# Mutating a minibinder against a GCN5-related N-acetyltransferase

The starting design was a 65-residue minibinder with three helices, set against a GCN5-related N-acetyltransferase. Every structure and binding outcome described here was predicted by computer rather than measured.

Target sequence: MHQLREARIEELAQLTELCLQSKALWGYDDAIMQCCRQELTFRPADMENSLICVAESDSQLLGVAQLQVEEDEAFLARLFVSPARQKAGIGKSLFGWSIKAAHRAGATRLLIDADPLAAGFYQRMGARQEGSVDSVTVPGLRKPRFRVTLSTCASAHGF

Starting binder sequence: NSEDEELERRARRLLARLRRALARGGFDSDAEYRAFLREFQAVVKRVRNPDLAFRLRAEFHELLM

The two are predicted to dock like this:
């Protein structure tokens, strides 16, 4: 059983490596992975400019999500599950956190620019594809853009 | 072609192992999981058909999320 908690500043290097190890399973060559390191490196400023959640069990990091909120929109900037530990449902758990955190921060929608290999996951989580964008890091790669509409007047559950 | 068919069979056996392990709460040890991961990655890296490689990686990703 895992727990969700806020990332700690001393974990940023470890979280960077988690994201890179997870991304490496997508089959990108070494040159692309070097570019991904620059994109996926957590910096101290990220602790102040975004919300970073980790999934943890038995003092082991299982996954990380990063949420950026600007006005009424939230962007799920990162969602990665550690390939070093096999635990089901970590991605779903972190996605659920991102919905709640975005809603709590006042966003009316959550946007995700997803790796194509993750498109099925976001569709199953209930996100709607609204288009695609060019990857900044991987030349020629189109990333599906997903949206989740967040309730502004939640019923019995406080959303 | 024929090599990809064998690689696909191997990859699908590995994915079935992962599915069964996840249904029971994970592999019995970290070493067993790391061995699975090494073998799965080695198999899929050799697949020549990019659509097949994509489908195999997508299935793997969906099981781990």
């Amino acid at each position: 059983m895992h727990q969700l908690r806020e990332a700690r500043i001393e974990e940023l290097a470890q979280l960077t490596e988690l994201c890179l190890q997870s991304k490496a399973l997508w089959g990108y060559d070494d040159a692309i992975m070097q570019c991904c390191r620059q994109e996926l490196t957590f910096r101290p400023a990220d602790m102040e400019n975004s919300l970073i959640c980790v999934a943890e069990s038995d003092s082991q990091l299982l996954g990380v999500a990063q949420l950026q909120v600007e006005e009424d929109e939230a962007f799920l900037a990162r969602l990665f599950v550690s390939p070093a530990r096999q635990k089901a449902g970590i991605g779903k758990s972190l996605f659920g956190w991102s919905i709640k955190a975005a809603h709590r921060a006042g966003a009316t929608r959550l946007l995700i620019d997803a790796d194509p290999l993750a498109a099925g996951f976001y569709q199953r989580m209930g996100a709607r594809q609204e288009g695609s964008v060019d990857s900044v890091t991987v030349p020629g790669l189109r990333k599906p853009r997903f949206r989740v509409t967040l309730s502004t007047c939640a019923s019995a559950h406080g959303f | 072609n024929s090599e990809d068919e064998e690689l696909e069979r191997r990859a699908r056996r590995l994915l079935a192992r992962l599915r069964r392990a996840l249904a029971r709460g994970g592999f019995d040890s970290d070493a067993e999981y790391r061995a699975f991961l090494r073998e799965f990655q080695a198999v899929v890296k050799r697949v020549r058909n990019p659509d097949l490689a994509f489908r195999l990686r997508a299935e793997f990703h969906e099981l781990l999320m």

From the binder's second helix, D30 formed a salt bridge with target R85, Y33 lay along the target's P83–Q86 loop, and L37 and Q41 rested on target L25. The third helix crossed target L25–G27 and P116–A118, and its E62 paired with target R124. The binder's last residue, M65, made backbone hydrogen bonds with target I90, G91 and K92.

## F27T+F54W

The first candidate changed loop residue F27, which lay against target Q86, and F54 in helix 3, which covered target P116 and L117. Predicted binding with F27T+F54W worsened, so the starting design stayed. T27 added a hydrogen bond to target Q86, but W54 lost target P116, suggesting that the larger ring fitted this patch poorly.

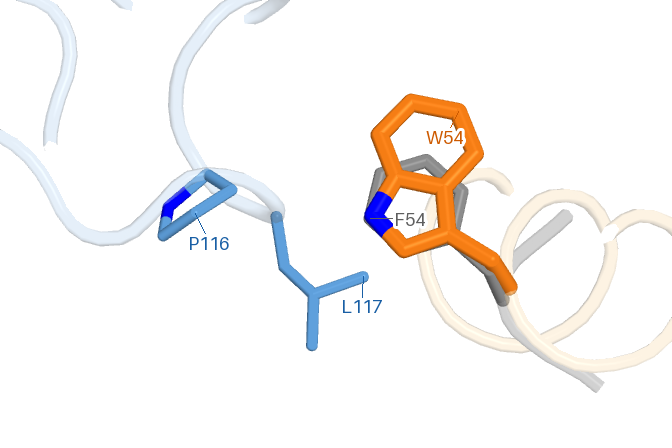
F54W beside target P116 and L117, with the old side chain gray, the new one orange and target residues blue. In every panel, a dashed line is a polar contact in that particular model; the text follows the consensus of the predictions, so the two can differ.

## D30E+Y33H+R57V

Binder D30 and Y33 held the target loop, while R57 bonded to the backbone of target L25 and lay across W26, G27 and L117. For the D30E+Y33H+R57V variant, the predicted interface was far worse, and it was dropped. The binder could not be placed reliably, perhaps because both contacting helices were disturbed at once.

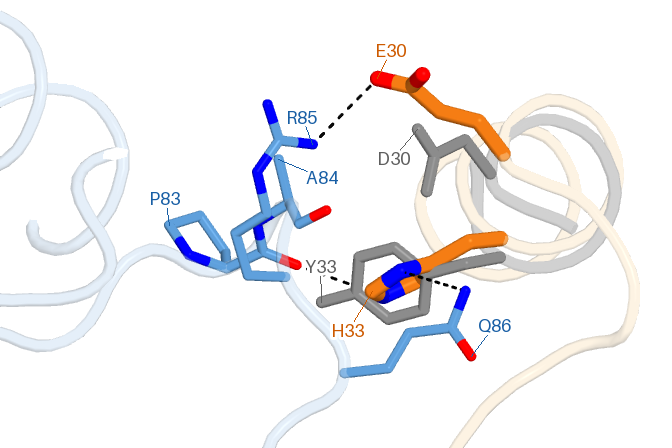
Y33H and D30E beside target P83, A84, R85 and Q86.

## F60L

F60, in helix 3, rested against target L25. The F60L variant was predicted to engage the target more strongly than the starting design did, and became the best design so far. L60 only grazed target W26, and binder M65 lost its bond to target K92, so the contacts did not explain the gain.

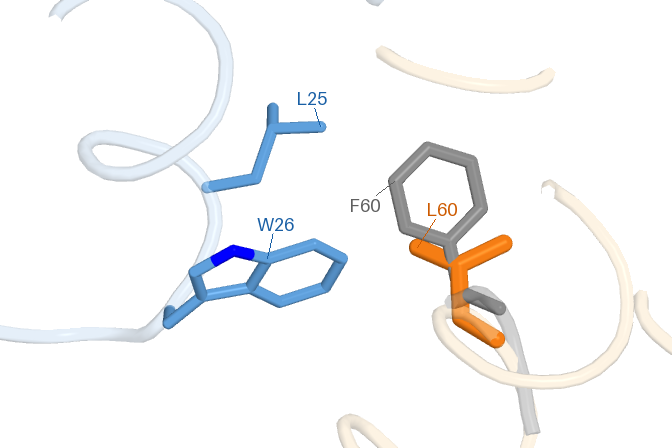
F60L near target L25 and W26.

## L22Q+R34Q

L22 in helix 1 only brushed target Q86, as R34 in helix 2 did target A84. Computed binding with L22Q+R34Q improved, and both were carried forward. Q22 made no lasting contact, but Q34 hydrogen-bonded to the backbone of target P83 and A84. An amide suits exposed backbone, making Q34 the likelier contributor, though neither mutation was tested alone.

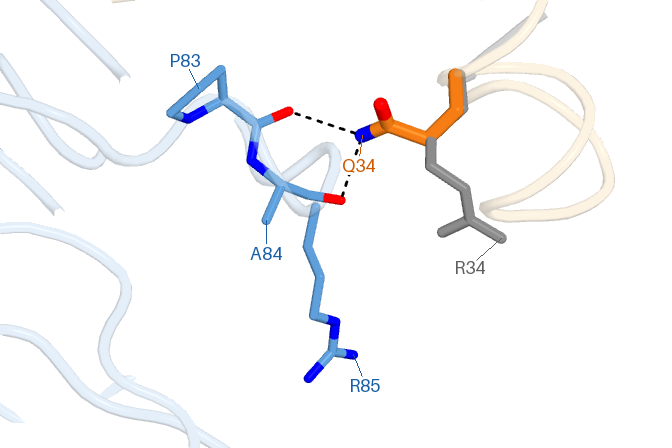
R34Q beside target P83, A84 and R85.

## F27Y+D30S+M65F

Binder F27 touched target Q86, D30 paired with target R85, and M65 nestled against target V81 and F121. For the F27Y+D30S+M65F variant, the modelled interface was worse, and it was set aside. Y27 lost its contact, and S30 exchanged the salt bridge for a bond to the backbone of target A84. F65 reached further, to target W26 and F80, and traded its backbone bond with target I90 for one with K92. The added packing apparently did not repay the losses.

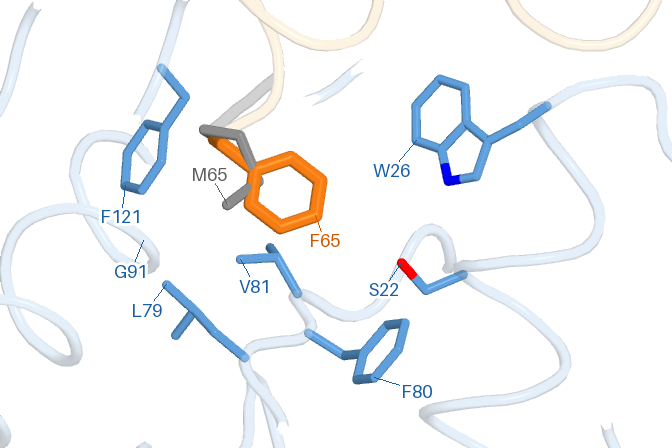
M65F among target W26, F80, V81, G91 and F121.

## Q34F+L37W+E62Y

Binder Q34 bonded to the target loop, L37 leaned on target P83, and E62 paired with target R124. The Q34F+L37W+E62Y variant was predicted to engage the target less strongly than the best design so far. All the new rings found contacts, with W37 spanning target L25, W26 and P83. However, the hydrogen bonds at binder position 34 and the salt bridge at 62 were gone, and bulk was probably a poor substitute.

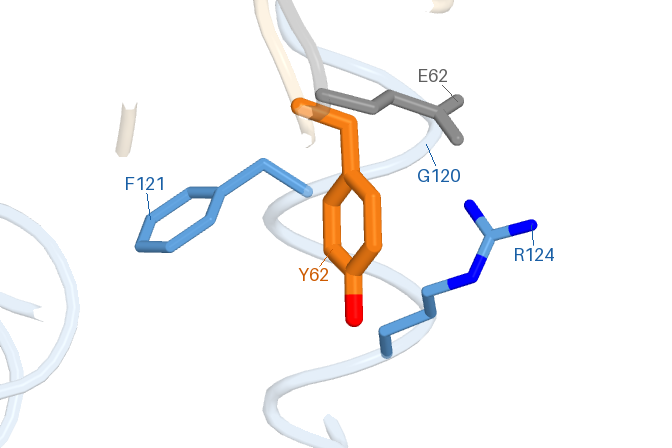
E62Y beside target G120, F121 and R124.

## D30S+Y33I

Binder D30 and Y33 both met target R85, and Y33 also bonded to the backbone of target P83. Modelled binding with D30S+Y33I worsened. S30 lost touch with the target, I33 reached only target A84, and binder F27 and Q34 lost their hydrogen bonds. The contacts along this loop seemed to depend on one another.

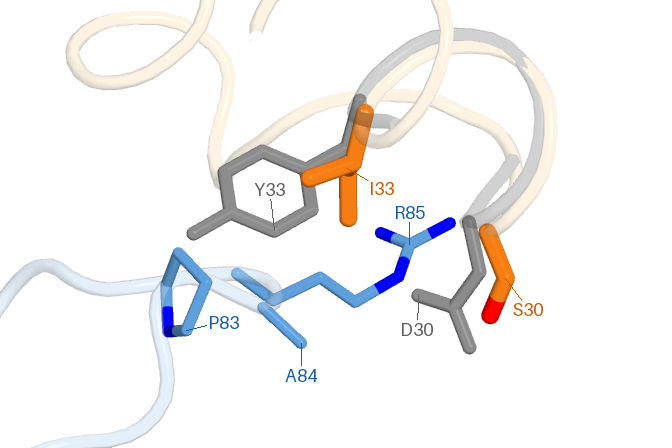
Y33I and D30S near target P83, A84 and R85, with the old binder laid onto the new pose.

## L37F+F54V

Binder L37 sat on target P83, and F54 on target P116 and L117. For the L37F+F54V variant, the computed interface was far worse. F37 added target L25, but V54 missed target P116, as tryptophan had, and binder Q34, Q41 and R57 all lost contacts. Valine may have been too short, while F37 may have crowded its neighbours.

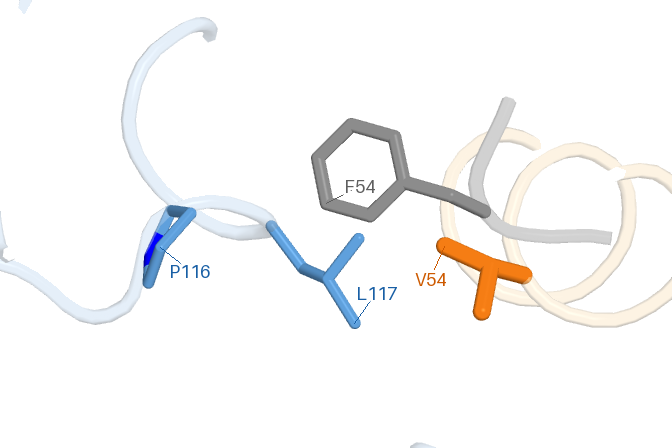
F54V beside target P116 and L117.

## R57Y+H61N

In helix 3, R57 lay across target W26, G27 and L117, and H61 touched target W26 and A118. The R57Y+H61N variant was expected to engage the target less strongly than the best design so far. Y57 kept the same partners, while N61 lost target A118 and bonded to the backbone of target L117. Losing either arginine's charge or histidine's ring could have been responsible.

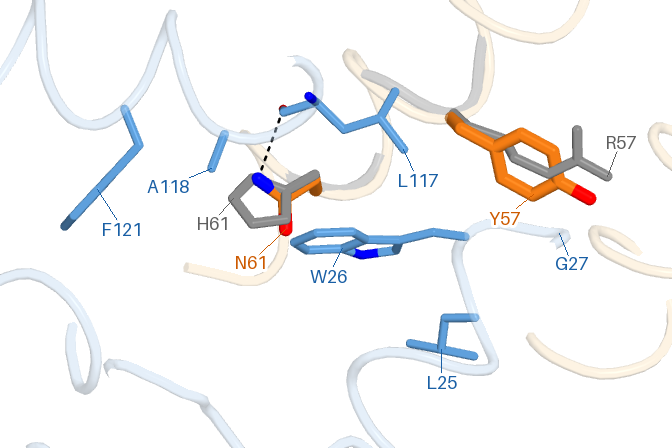
R57Y and H61N near target W26, G27, L117 and A118.

## R55E

R55, also in helix 3, had no lasting contact with the target. Predicted binding with R55E held about level, and the candidate was not adopted. E55 likewise stayed clear of the target, probably explaining why reversing the charge mattered little.

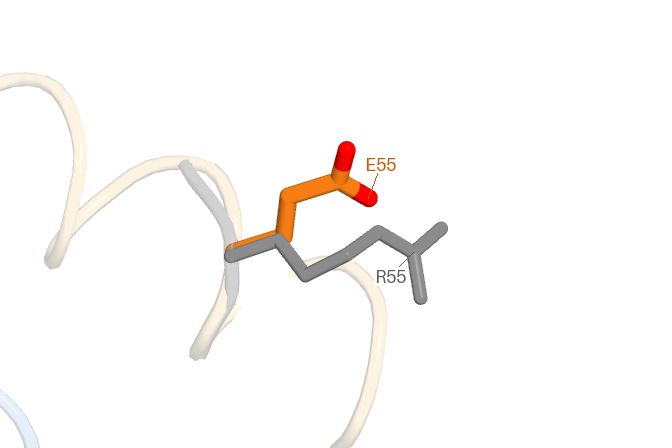
R55E, with no target residue close enough to draw.

## Q34I+H61W+E62W

Binder Q34 bonded to target P83 and A84, H61 touched target W26 and A118, and E62 paired with target R124. For the Q34I+H61W+E62W variant, the predicted interface was worse. W61 kept histidine's partners, I34 leaned on target A84, and W62 spread over target K92, F121 and R124. Replacing polar bonds with packing again appeared costly.

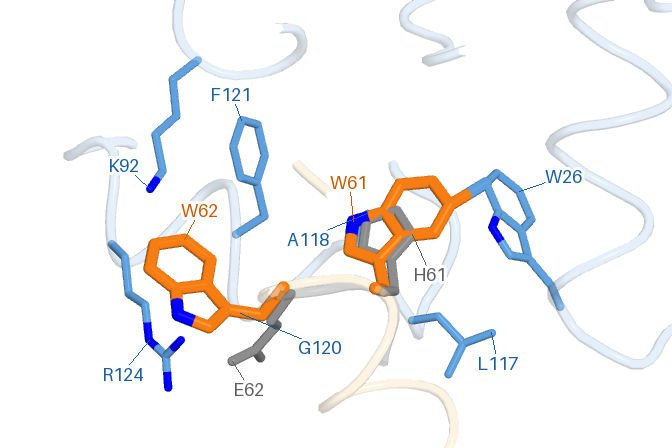
H61W and E62W among target W26, K92, A118, F121 and R124.

## R13E

R13 lay in helix 1, outside the interface. The R13E variant was predicted to engage the target about as strongly as the best design so far, and was not kept. E13 found no partner either, and a new contact between binder Y33 and target A84 made no evident difference.

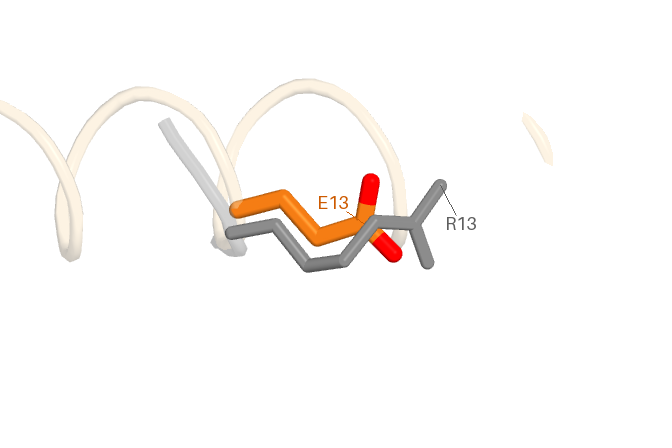
R13E, with no target residue within drawing range.

## S29N+A58S+M65I

Binder loop residue S29 grazed target Q86, A58 in helix 3 grazed target L117, and M65 lay against target V81 and F121. Computed binding with S29N+A58S+M65I worsened. N29 and S58 remained marginal, whereas I65 lost target V81 and the backbone bond to target I90. That pointed to the terminal mutation, although this candidate did not isolate it.

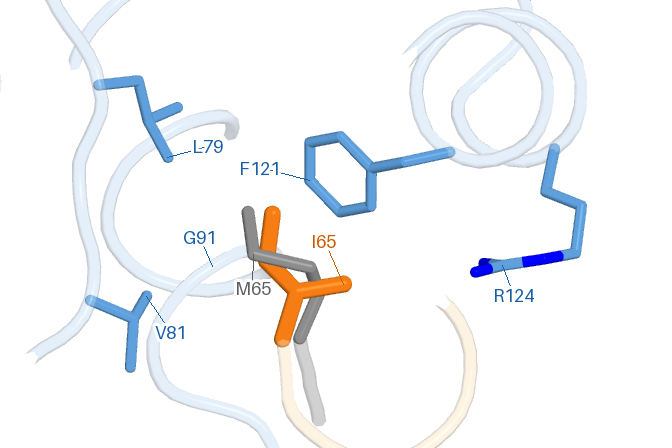
M65I near target V81, G91 and F121.

## Q34I+H61I+L64F

Binder Q34 bonded to the target loop, H61 met target W26 and A118, and L64, ending helix 3, skimmed target L25, V81 and K87. For the Q34I+H61I+L64F variant, the modelled interface was worse. I34 lost the hydrogen bonds, and I61 exchanged target A118 for L117. F64 pressed on target L25 and V81–P83, possibly displacing binder M65, which lost target V81 and I90.

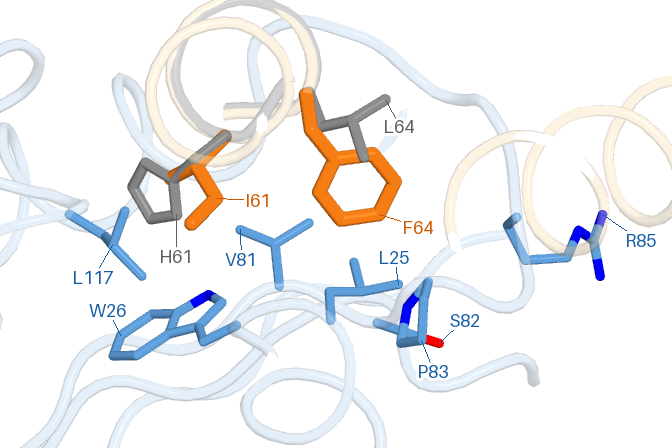
H61I and L64F among target L25, W26, V81, P83 and L117.

## G26A+Y33I

G26, in a binder loop, brushed target Q86, while Y33 lay along target P83, R85 and Q86. The G26A+Y33I variant was predicted to engage the target less strongly than the best design so far. A26 remained peripheral, and I33 touched target A84 and Q86 without tyrosine's hydrogen bond. Binder F27 and Q34 again lost bonds, suggesting that tyrosine steadied its neighbours.

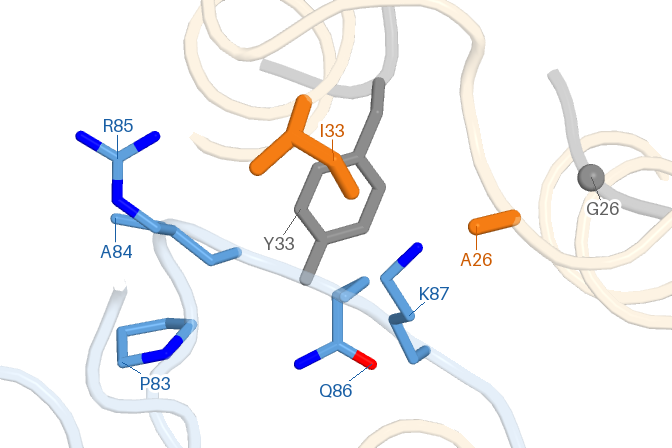
Y33I and G26A beside target P83 through K87.

## F36V+R55E+L63A

Neither F36 in helix 2 nor R55 and L63 in helix 3 touched the target consistently. Predicted binding with F36V+R55E+L63A improved, making this the best design so far. The new residues also stayed off the target, but binder D30 gained a hydrogen bond to target Q86, Y33 bonded to the backbone of target R85, and A58 settled on target L117. Since R55E alone had changed little, the smaller side chains may have let the helices seat differently.

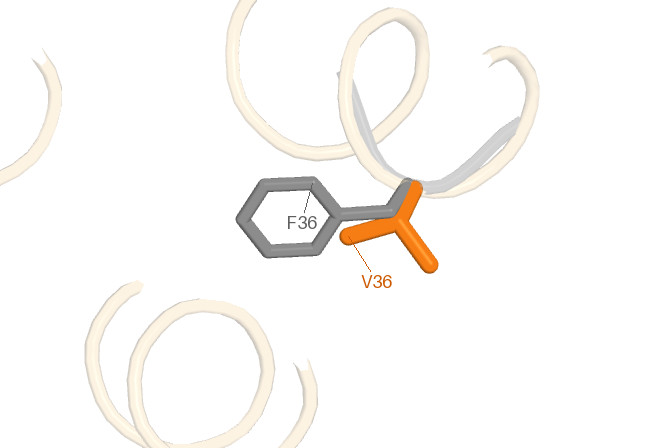
F36V, with no target residue near enough to show.

## M65I

Binder M65 still touched target V81 and F121 and bonded to the backbone of target I90 and G91. For the M65I variant, the computed interface was worse, so methionine stayed. I65 again lost target V81 and I90, and the newly gained contacts of binder D30, Y33 and A58 disappeared. Branched isoleucine probably lacked methionine's flexible reach.

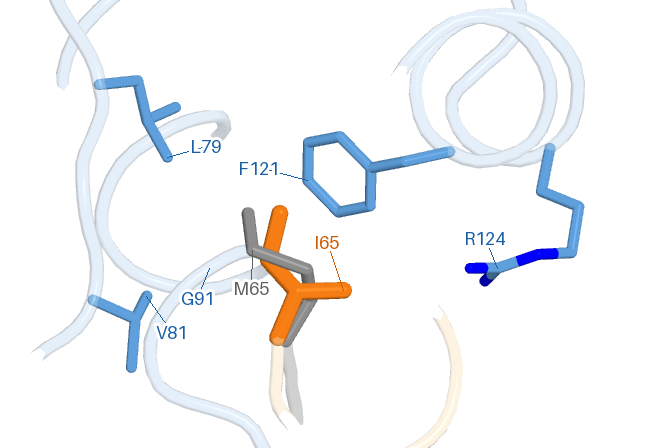
M65I among target L79, V81, G91 and F121.

## Q41P+H61V

Q41 in helix 2 touched target L25 and bonded to its backbone, while H61 met target W26, L117 and A118. The Q41P+H61V variant was predicted to engage the target far less strongly than the best design so far. V61 kept those partners, but P41 lost contact, the binder shifted, and its D30 parted from target R85 and Q86. Proline, which cannot donate a backbone hydrogen bond, plausibly distorted the helix.

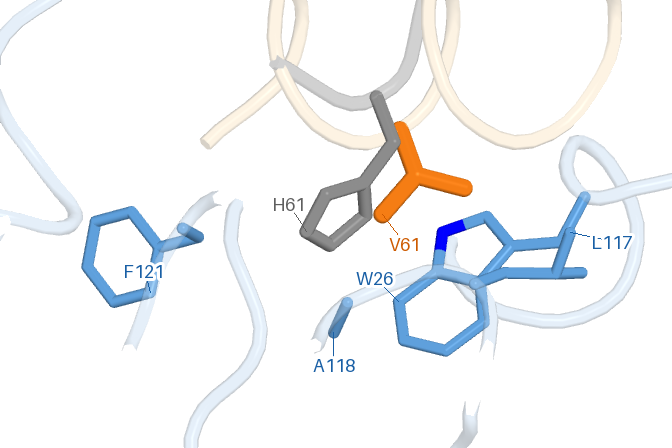
H61V beside target W26, L117, A118 and F121.

## The final design and what the target wants

The best design overall carried L22Q+R34Q+F36V+R55E+F60L+L63A. It was predicted to bind far better than the starting design, and its interface was modelled with confidence.

Final binder sequence: NSEDEELERRARRLLARLRRAQARGGFDSDAEYQAVLREFQAVVKRVRNPDLAFELRAELHEALM

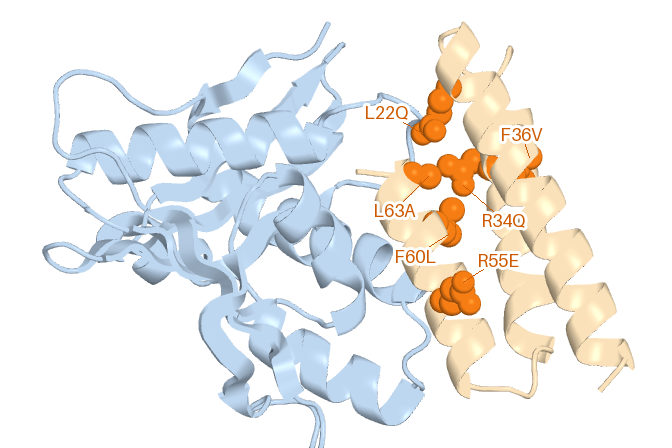
The final complex, with the target pale blue, the binder pale orange and side chains that differ from the start as orange spheres.

Along the target's P83–Q86 loop, the predictions favored a polar network: an aspartate at binder position 30 for target R85, a tyrosine at 33 that both packed and hydrogen-bonded, and a glutamine at 34 for the exposed backbone. Binder F27 and L37 flanked this network, and Q41 held target L25.

On helix 3, they favored phenylalanine at 54 to cover target P116 and L117, arginine at 57 and histidine at 61 around target W26, and an acidic residue at 62 for target R124. Most of these preferences were inferred from combined mutations. Single mutations supported leucine over phenylalanine at binder position 60, and methionine over isoleucine at 65, where the flexible side chain reached target V81 and F121.

The predictions argued against trading polar bonds for hydrophobic bulk, enlarging binder positions 37 and 64, or placing proline within helix 2. They also favored a design with smaller side chains at binder positions 36 and 63, so residues outside the interface deserved attention too.